# Changes to a minibinder against a DUF3786 domain-containing protein

The target was the DUF3786 domain-containing protein from Paeniclostridium sordellii.

Target sequence: IRFLINGIYKNQTNIYLSYKETAGGYVYYSNFKSRTIKPFINRYKDNCDLLKKHMEKIKAEKLDMGDISYKVSFLNEVYVVFILWYGDEEFEAEGNILFDSNINSYFNAEDLAVIPDIILNNLK

Starting binder: MEERVIEELIKYGEYMMAKRAYYLYFEKGLSIDEVYEQAKAEAGPDDEGYLSAVRLFRRIVRRLRREEAQ

This is the structural model for those sequences.
């Protein structure tokens, strides 16, 4: 089934899009943040060792973005980057979830939001 | 500094959303806190996407200014 589209999916761009920039993503961004980004921040902002353990368990690729970041391959088709910035005296902890730009042709915004939710639920 | 801020915004997928913050800071000369306060005043109830981009803009600017001071 994947054979017909594998050529497209094998070409990661390493150019990342915020959910807001995906087709329909701006309209659904508040929901996306509530179901994915906020739980991610809340779970890991005070425990970066746990984030490391969880991501290494699923063989995520460590990136050099934010204070700590990982790229997760979902079904070898969608690549999702989880980024955490620690809090300090000036700024609260913050996070983001980005997608490799190769996803634009295959998912609507609602379906795309499900992927990071699934990944996070498997981080245990 | 301005070019590096653009590069960082692109790196995080926020360039289009943060263009107004860039304008307010670099062209109108507002402080970084004034940029965020004005963004909050302009934002509608559901403009969290815009506000999150402005928060990232602030963090990038702080980081790059610290690097220039070293």
């Amino acid at each position: 089934i994947r054979f017909l589209i594998n050529g497209i999916y094998k070409n990661q761009t390493n150019i990342y899009l915020s959910y807001k920039e995906t087709a329909g993503g701006y309209v659904y961004y508040s929901n996306f943040k509530s179901r994915t980004i906020k739980p991610f921040i809340n779970r890991y902002k005070d425990n970066c060792d746990l984030l490391k353990k969880h991501m290494e368990k699923i063989k995520a690729e460590k990136l050099d973005m934010g204070d700590i970041s990982y790229k997760v391959s979902f079904l070898n088709e969608v690549y999702v980057v989880f980024i955490l910035w620690y809090g300090d005296e000036e700024f609260e902890a913050e996070g983001n979830i980005l997608f490799d730009s190769n996803i634009n042709s295959y998912f609507n915004a609602e379906d795309l939001a499900v992927i990071p939710d699934i990944i996070l639920n498997n981080l245990k | 500094m301005e070019e590096r801020v653009i590069e960082e915004l692109i790196k995080y997928g926020e360039y289009m959303m943060a263009k107004r913050a860039y304008y307010l800071y670099f062209e109108k000369g507002l402080s970084i806190d004034e940029v965020y306060e004005q963004a909050k005043a302009e934002a509608g109830p559901d403009d969290e996407g815009y506000l999150s981009a402005v928060r990232l803009f602030r963090r990038i600017v702080r980081r790059l200014r610290r690097e220039e001071a070293q």

All structures and binding effects described here were computed, and experiments might show something different.

Design 1. K11L replaced a lysine in the binder's first helix that rested against target Met65. With this change built in, the binder was predicted to be a far looser partner. It could not be placed reliably on the target. Leucine should suit a methionine neighbour, so the lysine's charge or reach probably mattered.

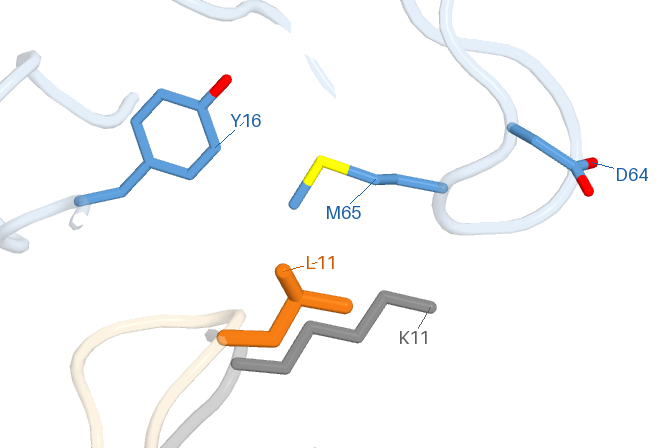
K11L near target Tyr16, Asp64 and Met65, with the old side chain gray, the new one orange and target residues blue. The close-ups each come from a single predicted structure, whose polar contacts are dashed; a bond that most other predictions lack is treated as absent in the text.

Design 2. G13K+A53D+R58L+R62Y changed binder Gly13, which grazed target Tyr16, Ser18 and Glu21, binder Ala53, which grazed target Lys20, and two arginines lying against target Phe91. Against the parent sequence, still the starting binder, the variant lost heavily on predicted affinity. No convincing complex emerged. Crowding at the two small residues or loss of the arginines could have been responsible.

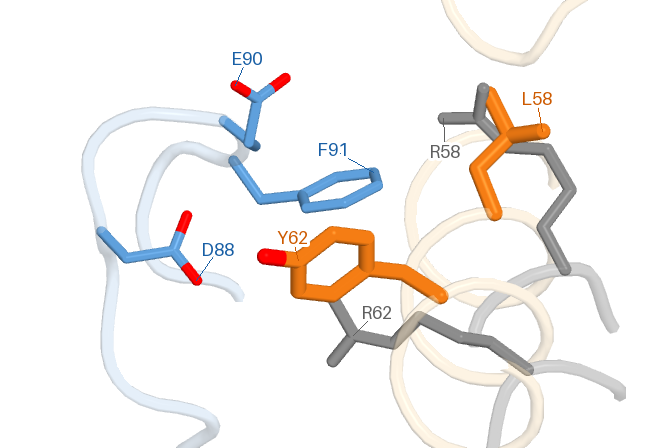
R62Y and R58L near target Asp88, Glu90 and Phe91.

Design 3. Y12E replaced a tyrosine that packed against target Met65, Ile83 and Trp85 and hydrogen-bonded to the backbone of target Gly66. The variant was predicted to associate far less readily than the parent sequence. Its position was uncertain, plausibly because a carboxylate is costly to bury on a hydrophobic patch.

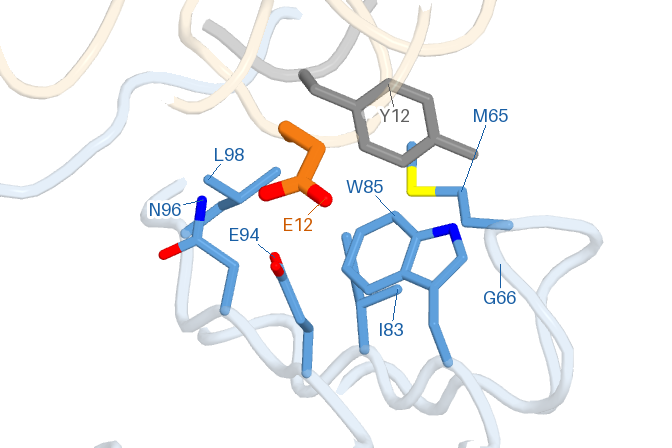
Y12E among target Met65, Gly66, Ile83 and Trp85.

Design 4. A69E altered a residue near the binder's C-terminus that made no lasting target contact. Predicted engagement remained about steady, and the change was not kept. The glutamate found no partner either, which probably explained the indifference.

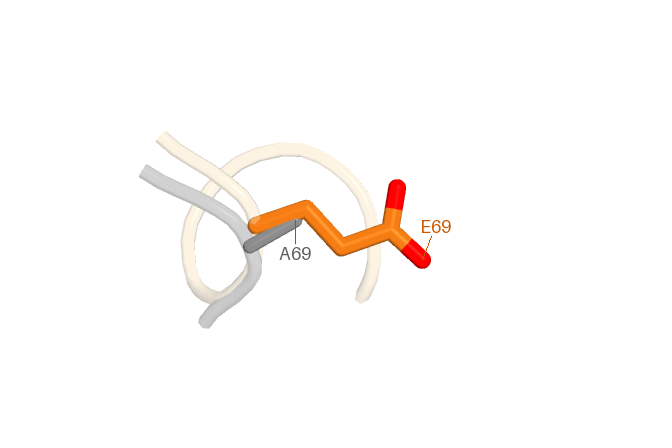
A69E, with no target residue close enough to draw.

Design 5. K11L+G13S+Y15D+G49A revisited binder Lys11 and Gly13, along with binder Tyr15, which brushed target Glu21, and binder Gly49, whose backbone hydrogen-bonded to target Lys20. Together these changes made the binder a far looser partner in the prediction. There was no dependable pose. K11L had been damaging alone and may have sufficed, so little could be learned about the others.

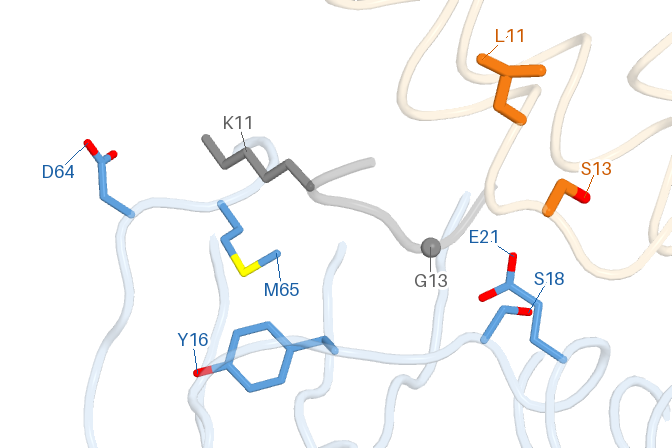
K11L and G13S, laid onto the parent's pose, near target Tyr16, Ser18, Glu21 and Met65.

Design 6. Y12W+G13T+E48Y+R58M enlarged binder Tyr12, on the hydrophobic patch, and the adjacent glycine. It also replaced binder Arg58, on target Phe91, and binder Glu48, which lay against target Tyr29 and formed a salt bridge with target Lys33. Against the parent sequence, the variant lost badly on computed affinity. The binding mode was unresolved. Extra bulk at binder positions 12 and 13 and the missing salt bridge were both plausible causes.

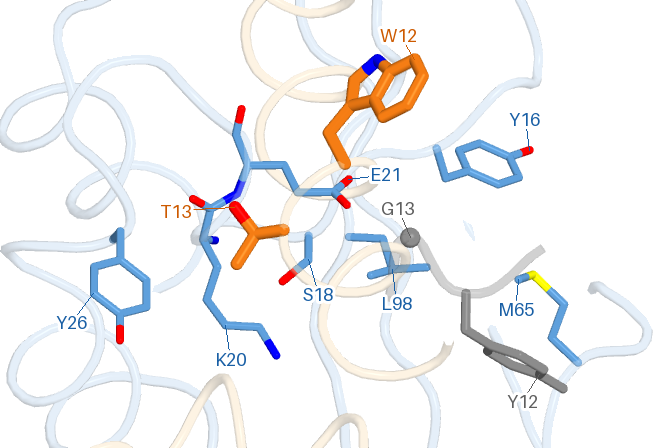
Y12W and G13T, laid onto the parent's pose, near target Ser18, Lys20, Met65 and Leu98.

Design 7. G13N changed only the binder's loop glycine, beside target Tyr16, Ser18 and Glu21. The variant was expected to associate much less readily than the parent sequence. As with every earlier design that replaced this glycine, no reliable complex was found. The loop may have lacked room for a side chain, or needed backbone angles that glycine adopts most easily.

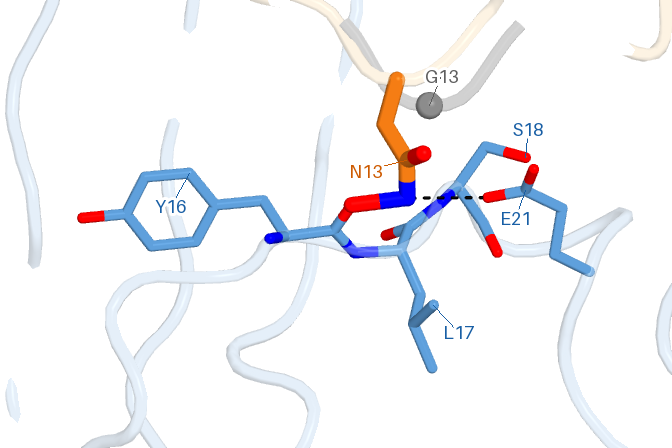
G13N beside target Tyr16, Leu17, Ser18 and Glu21.

Design 8. G49A+R59L added a methyl group to binder Gly49, the backbone partner of target Lys20. It also replaced binder Arg59, which lay on target Trp85 and Phe91 and hydrogen-bonded to the backbone of target Glu92. Predicted engagement intensified, and this became the parent sequence. The alanine kept the backbone bond and packed against target Lys20, Tyr26 and Tyr29, while the leucine touched target Trp85 and Glu94. The backbones of binder Tyr12 and Gly13 gained bonds to target Asn96 and Ser18, respectively. Alanine plausibly filled a small hollow and steadied its helix, though neither change was tested alone.

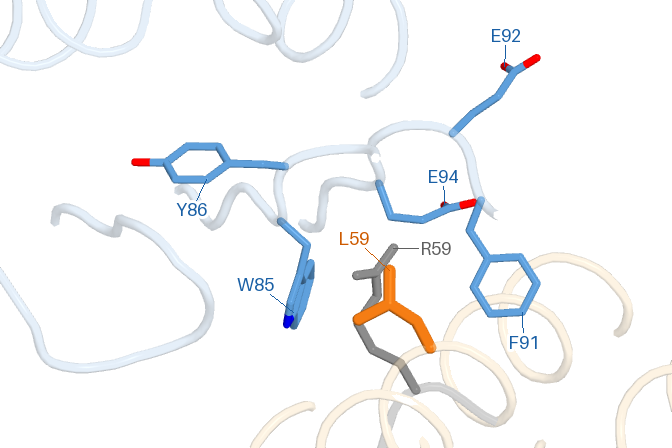
R59L near target Trp85, Phe91, Glu92 and Glu94.

Design 9. Y12K+D47I+E48D+R62Y changed binder Tyr12 and shortened binder Glu48, the partner of target Lys33. It also replaced binder Asp47, hydrogen-bonded to target Tyr26, and binder Arg62, now salt-bridged to target Asp88 and Glu90. Given these changes, the binder was modelled as a far looser partner. It settled into no clear position. Lysine on the hydrophobic patch was a likely culprit, perhaps compounded by the loss of polar contacts.

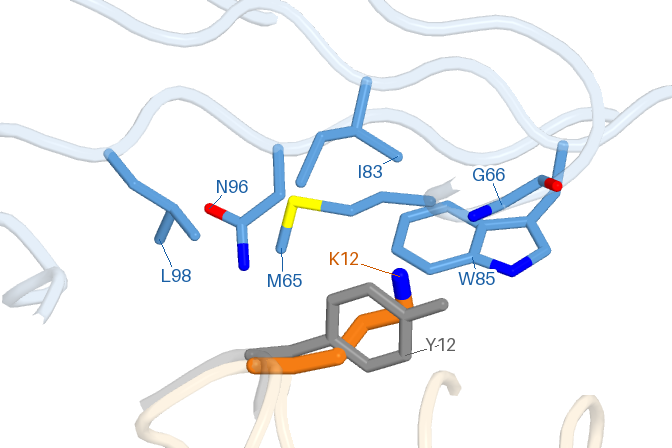
Y12K, laid onto the parent's pose, near target Met65, Ile83 and Trp85.

Design 10. Y12R+E14W+D47L+R62T altered three of the same positions plus binder Glu14, which formed a salt bridge with target Lys20 and a hydrogen bond with target Asn96. Against the parent sequence, the variant lost by a wide margin on predicted affinity. Its contacts could not be assigned. Removing the tyrosine and three charged contact residues probably left too little to orient the binder.

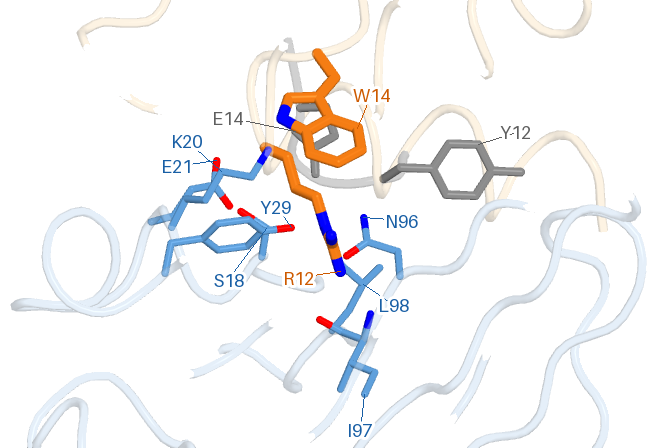
Y12R and E14W, laid onto the parent's pose, near target Lys20, Asn96 and Leu98.

Design 11. Q38E+Y50F+L59R+R65E changed three residues without lasting target contacts and restored arginine in place of binder Leu59, which touched target Trp85 and Glu94. The variant was predicted to associate more readily than the parent sequence, and all four changes were carried forward. Binder Arg59 lay across target Trp85 and Phe91 and hydrogen-bonded to the backbones of target Tyr86 and Glu92. Binder Phe50 only grazed target Tyr26, and the new glutamates stayed clear. Binder Lys11 gained a bond to the backbone of target Asp64, while the bonds to target Asn96 and Ser18 were lost. Arginine's ability both to pack and to donate hydrogen bonds may have helped, but its share was not isolated.

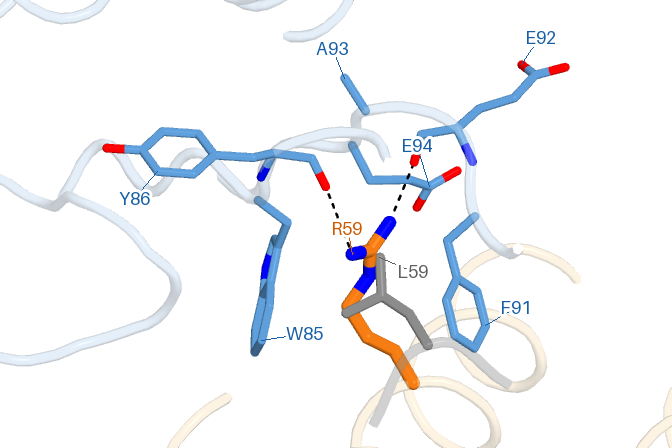
L59R among target Trp85, Tyr86, Phe91 and Glu92.

Design 12. K11M+Y12M replaced the lysine touching target Asp64 and Met65 and the tyrosine on the neighbouring hydrophobic patch. Predicted engagement faded sharply. Both methionines touched target Met65, and binder Met12 also reached target Trp85 and Leu98. However, the hydrogen bonds to target Asp64 and Gly66 disappeared, and binder Arg63 lost its contacts with target Asp67 and Trp85. Hydrophobic contact alone was apparently insufficient here.

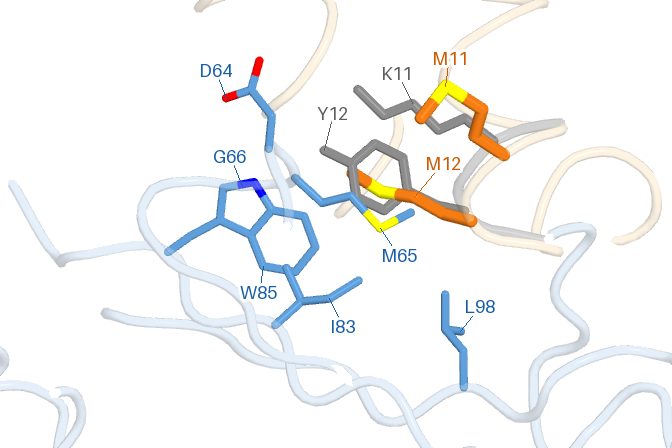
Y12M and K11M near target Asp64, Met65, Gly66 and Trp85.

Design 13. Y12V+E14N+R62F+R63D shrank binder Tyr12 and replaced binder Glu14, Arg62 and Arg63, salt-bridged respectively to target Lys20, Glu90 and Asp67. With these changes, the target was predicted to find the binder a much looser partner. Of the hydrophobic patch, the valine reached only target Trp85. The asparagine made no lasting contact, the phenylalanine kept the packing on target Glu90 and Phe91, and the aspartate merely brushed target Trp85. New contacts from binder Lys11 and Tyr15 apparently could not offset the lost ring and salt bridges.

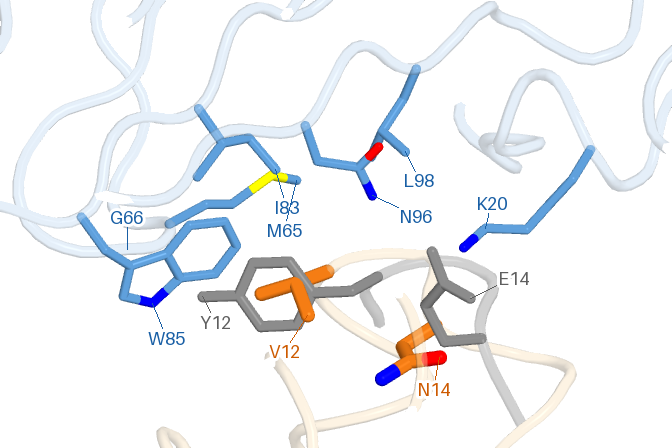
Y12V and E14N near target Lys20, Met65, Trp85 and Asn96.

Design 14. K11E+Y15M reversed the charge of binder Lys11, beside target Asp64 and Met65, and replaced binder Tyr15, then without a lasting contact. Against the parent sequence, the variant lost heavily on modelled affinity. The glutamate still touched target Met65 but lost the bond to target Asp64, the methionine found no partner, and binder Arg63 again disengaged. Repulsion from target Asp64 was plausible, and a preference for positive charge would fit the leucine and methionine variants at position 11 too, although Y15M may have contributed.

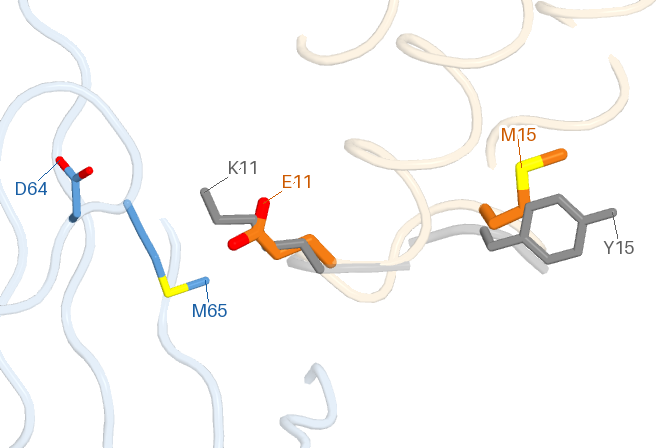
K11E and Y15M, shown with target Asp64 and Met65.

Design 15. M17W+D47I+E48Y+S52Y replaced binder Met17, which lay on target Lys20 and Tyr26, the acidic partners of target Tyr26 and Lys33, and binder Ser52, hydrogen-bonded to target Lys20. The variant was computed to associate far less readily than the parent sequence. No trustworthy pose resulted, perhaps because three large rings overfilled a close-fitting surface while polar contacts were removed.

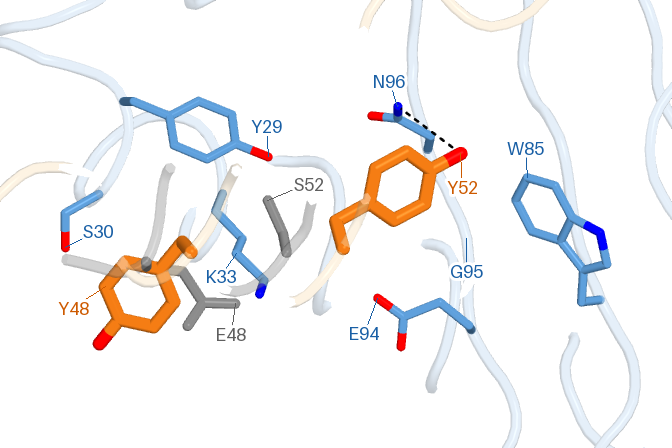
S52Y and E48Y near target Tyr29, Lys33, Trp85 and Glu94.

Design 16. Y12L+Y15R+A53P+R59Y changed binder Tyr12 and Arg59, both resting on target Trp85, the uncontacted binder Tyr15, and binder Ala53, at the edge of target Lys20. Expected engagement fell steeply. The complex was poorly defined. Proline probably disrupted the fourth helix, though losing the tyrosine's or arginine's interactions could also have accounted for the result.

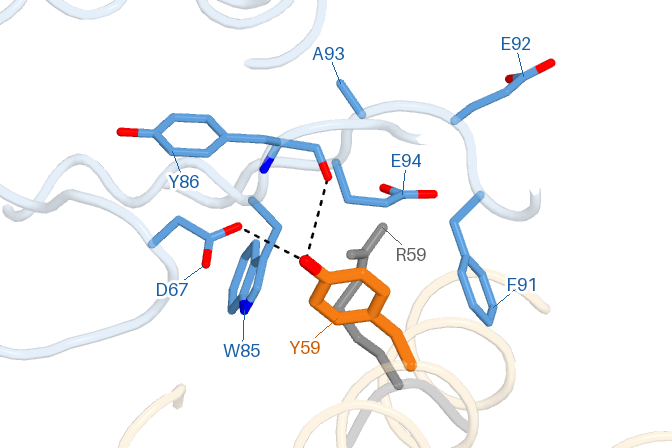
R59Y near target Trp85, Tyr86, Phe91 and Glu92.

Design 17. R58H replaced an arginine that by now only skimmed target Phe91. With histidine there, the binder was predicted to be a tighter partner, and it became the parent sequence. Binder His58 packed against target Phe91 and hydrogen-bonded to target Glu90, and the backbone of binder Met17 gained a bond to target Glu21. The compact ring probably sat against the phenylalanine better than the long, flexible arginine had.

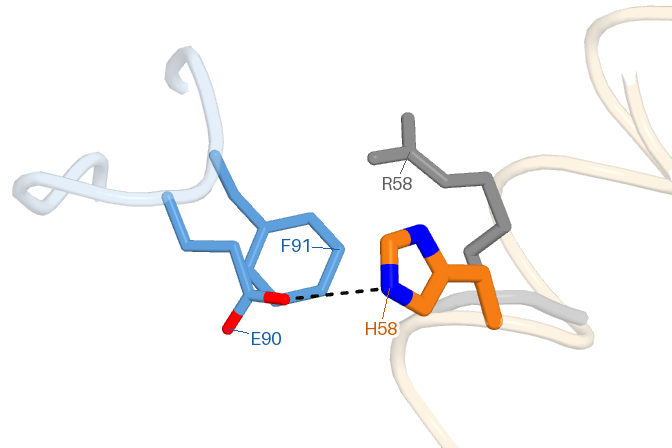
R58H beside target Glu90 and Phe91.

Design 18. R20Y changed an arginine in the binder's second helix that had no lasting target contact. Against the parent sequence, the variant won on predicted affinity and was kept. The tyrosine also stayed off the target, but nearby contacts shifted. Binder Gly13 formed a backbone-to-backbone hydrogen bond with target Ser18, and binder Tyr15 packed against target Leu17 and bonded to the backbone of target Tyr16. Binder Lys11 lost its bond to target Asp64, and binder Met17 left target Lys20 and Glu21. Direct contacts did not explain the gain, which may have come from repositioning the helix and its preceding loop.

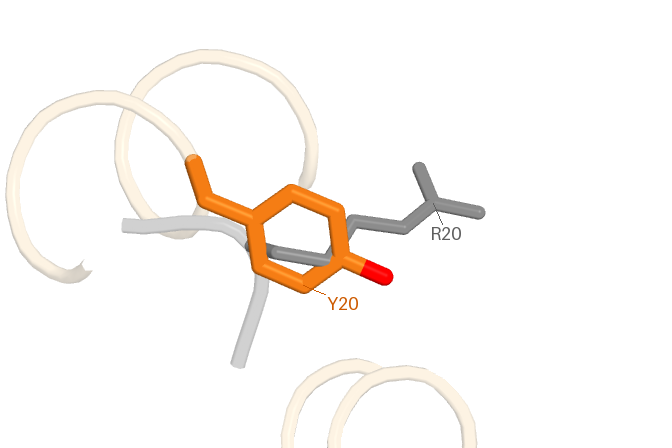
R20Y, with no target residue near enough to show.

Design 19. Y12D put aspartate in place of the tyrosine that still contacted target Met65, Gly66, Ile83 and Trp85. The variant was predicted to associate far less readily than the parent sequence. The aspartate retained only target Trp85, and new salt bridges from binder Lys11 and Arg55 to target Asp64 and Glu94 did not compensate. Like the other replacements here, it probably could not match tyrosine's combination of packing and a well-placed hydroxyl.

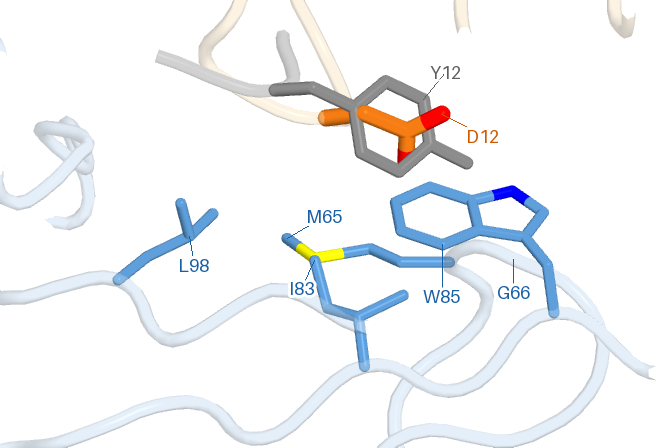
Y12D among target Met65, Gly66, Ile83 and Trp85.

The best was design 18, predicted to bind far better than the starting binder. It carried R20Y+Q38E+G49A+Y50F+R58H+R65E, with position 59 back at arginine.

Final binder: MEERVIEELIKYGEYMMAKYAYYLYFEKGLSIDEVYEEAKAEAGPDDEAFLSAVRLFHRIVRRLEREEAQ

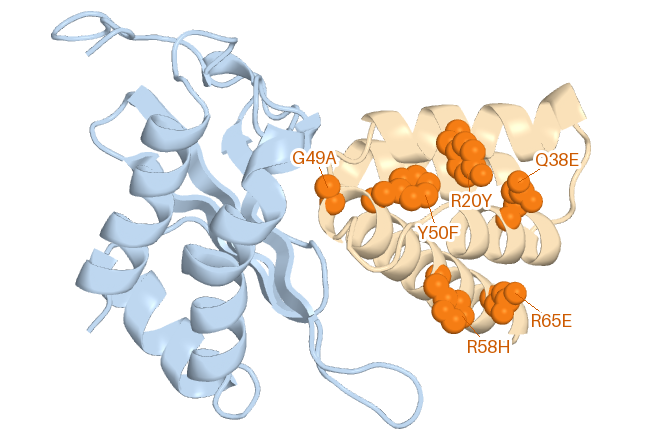
The final complex, with the target pale blue, the binder pale orange and side chains that differ from the start as orange spheres.

The predictions favored a binder with Tyr12 covering target Met65, Ile83 and Trp85 and hydrogen-bonding to target Gly66, flanked by Lys11 and Gly13. Single replacements at each of these three binder positions were very costly. Around target Lys20, Tyr26, Tyr29 and Lys33, the favored binder offered acidic side chains at 14, 47 and 48 and small ones at 49 and 52, although these positions were only changed in combination.

Along the binder's fourth helix, the predictions favored histidine at 58 against target Phe91. The best design also used binder Arg59 to span target Trp85 and Phe91 and bond to nearby backbone, binder Arg63 to pair with target Asp67, and binder Arg62 and Arg66 to meet the acidic loop bearing target Asp88 and Glu90. Tyrosine at binder position 20 helped without touching the target. The predictions argued against charged or aliphatic residues at binder position 12 and the side chains tried at 13, and, less certainly, against lost salt bridges, bulky rings at 48 and 52, and proline within the fourth helix.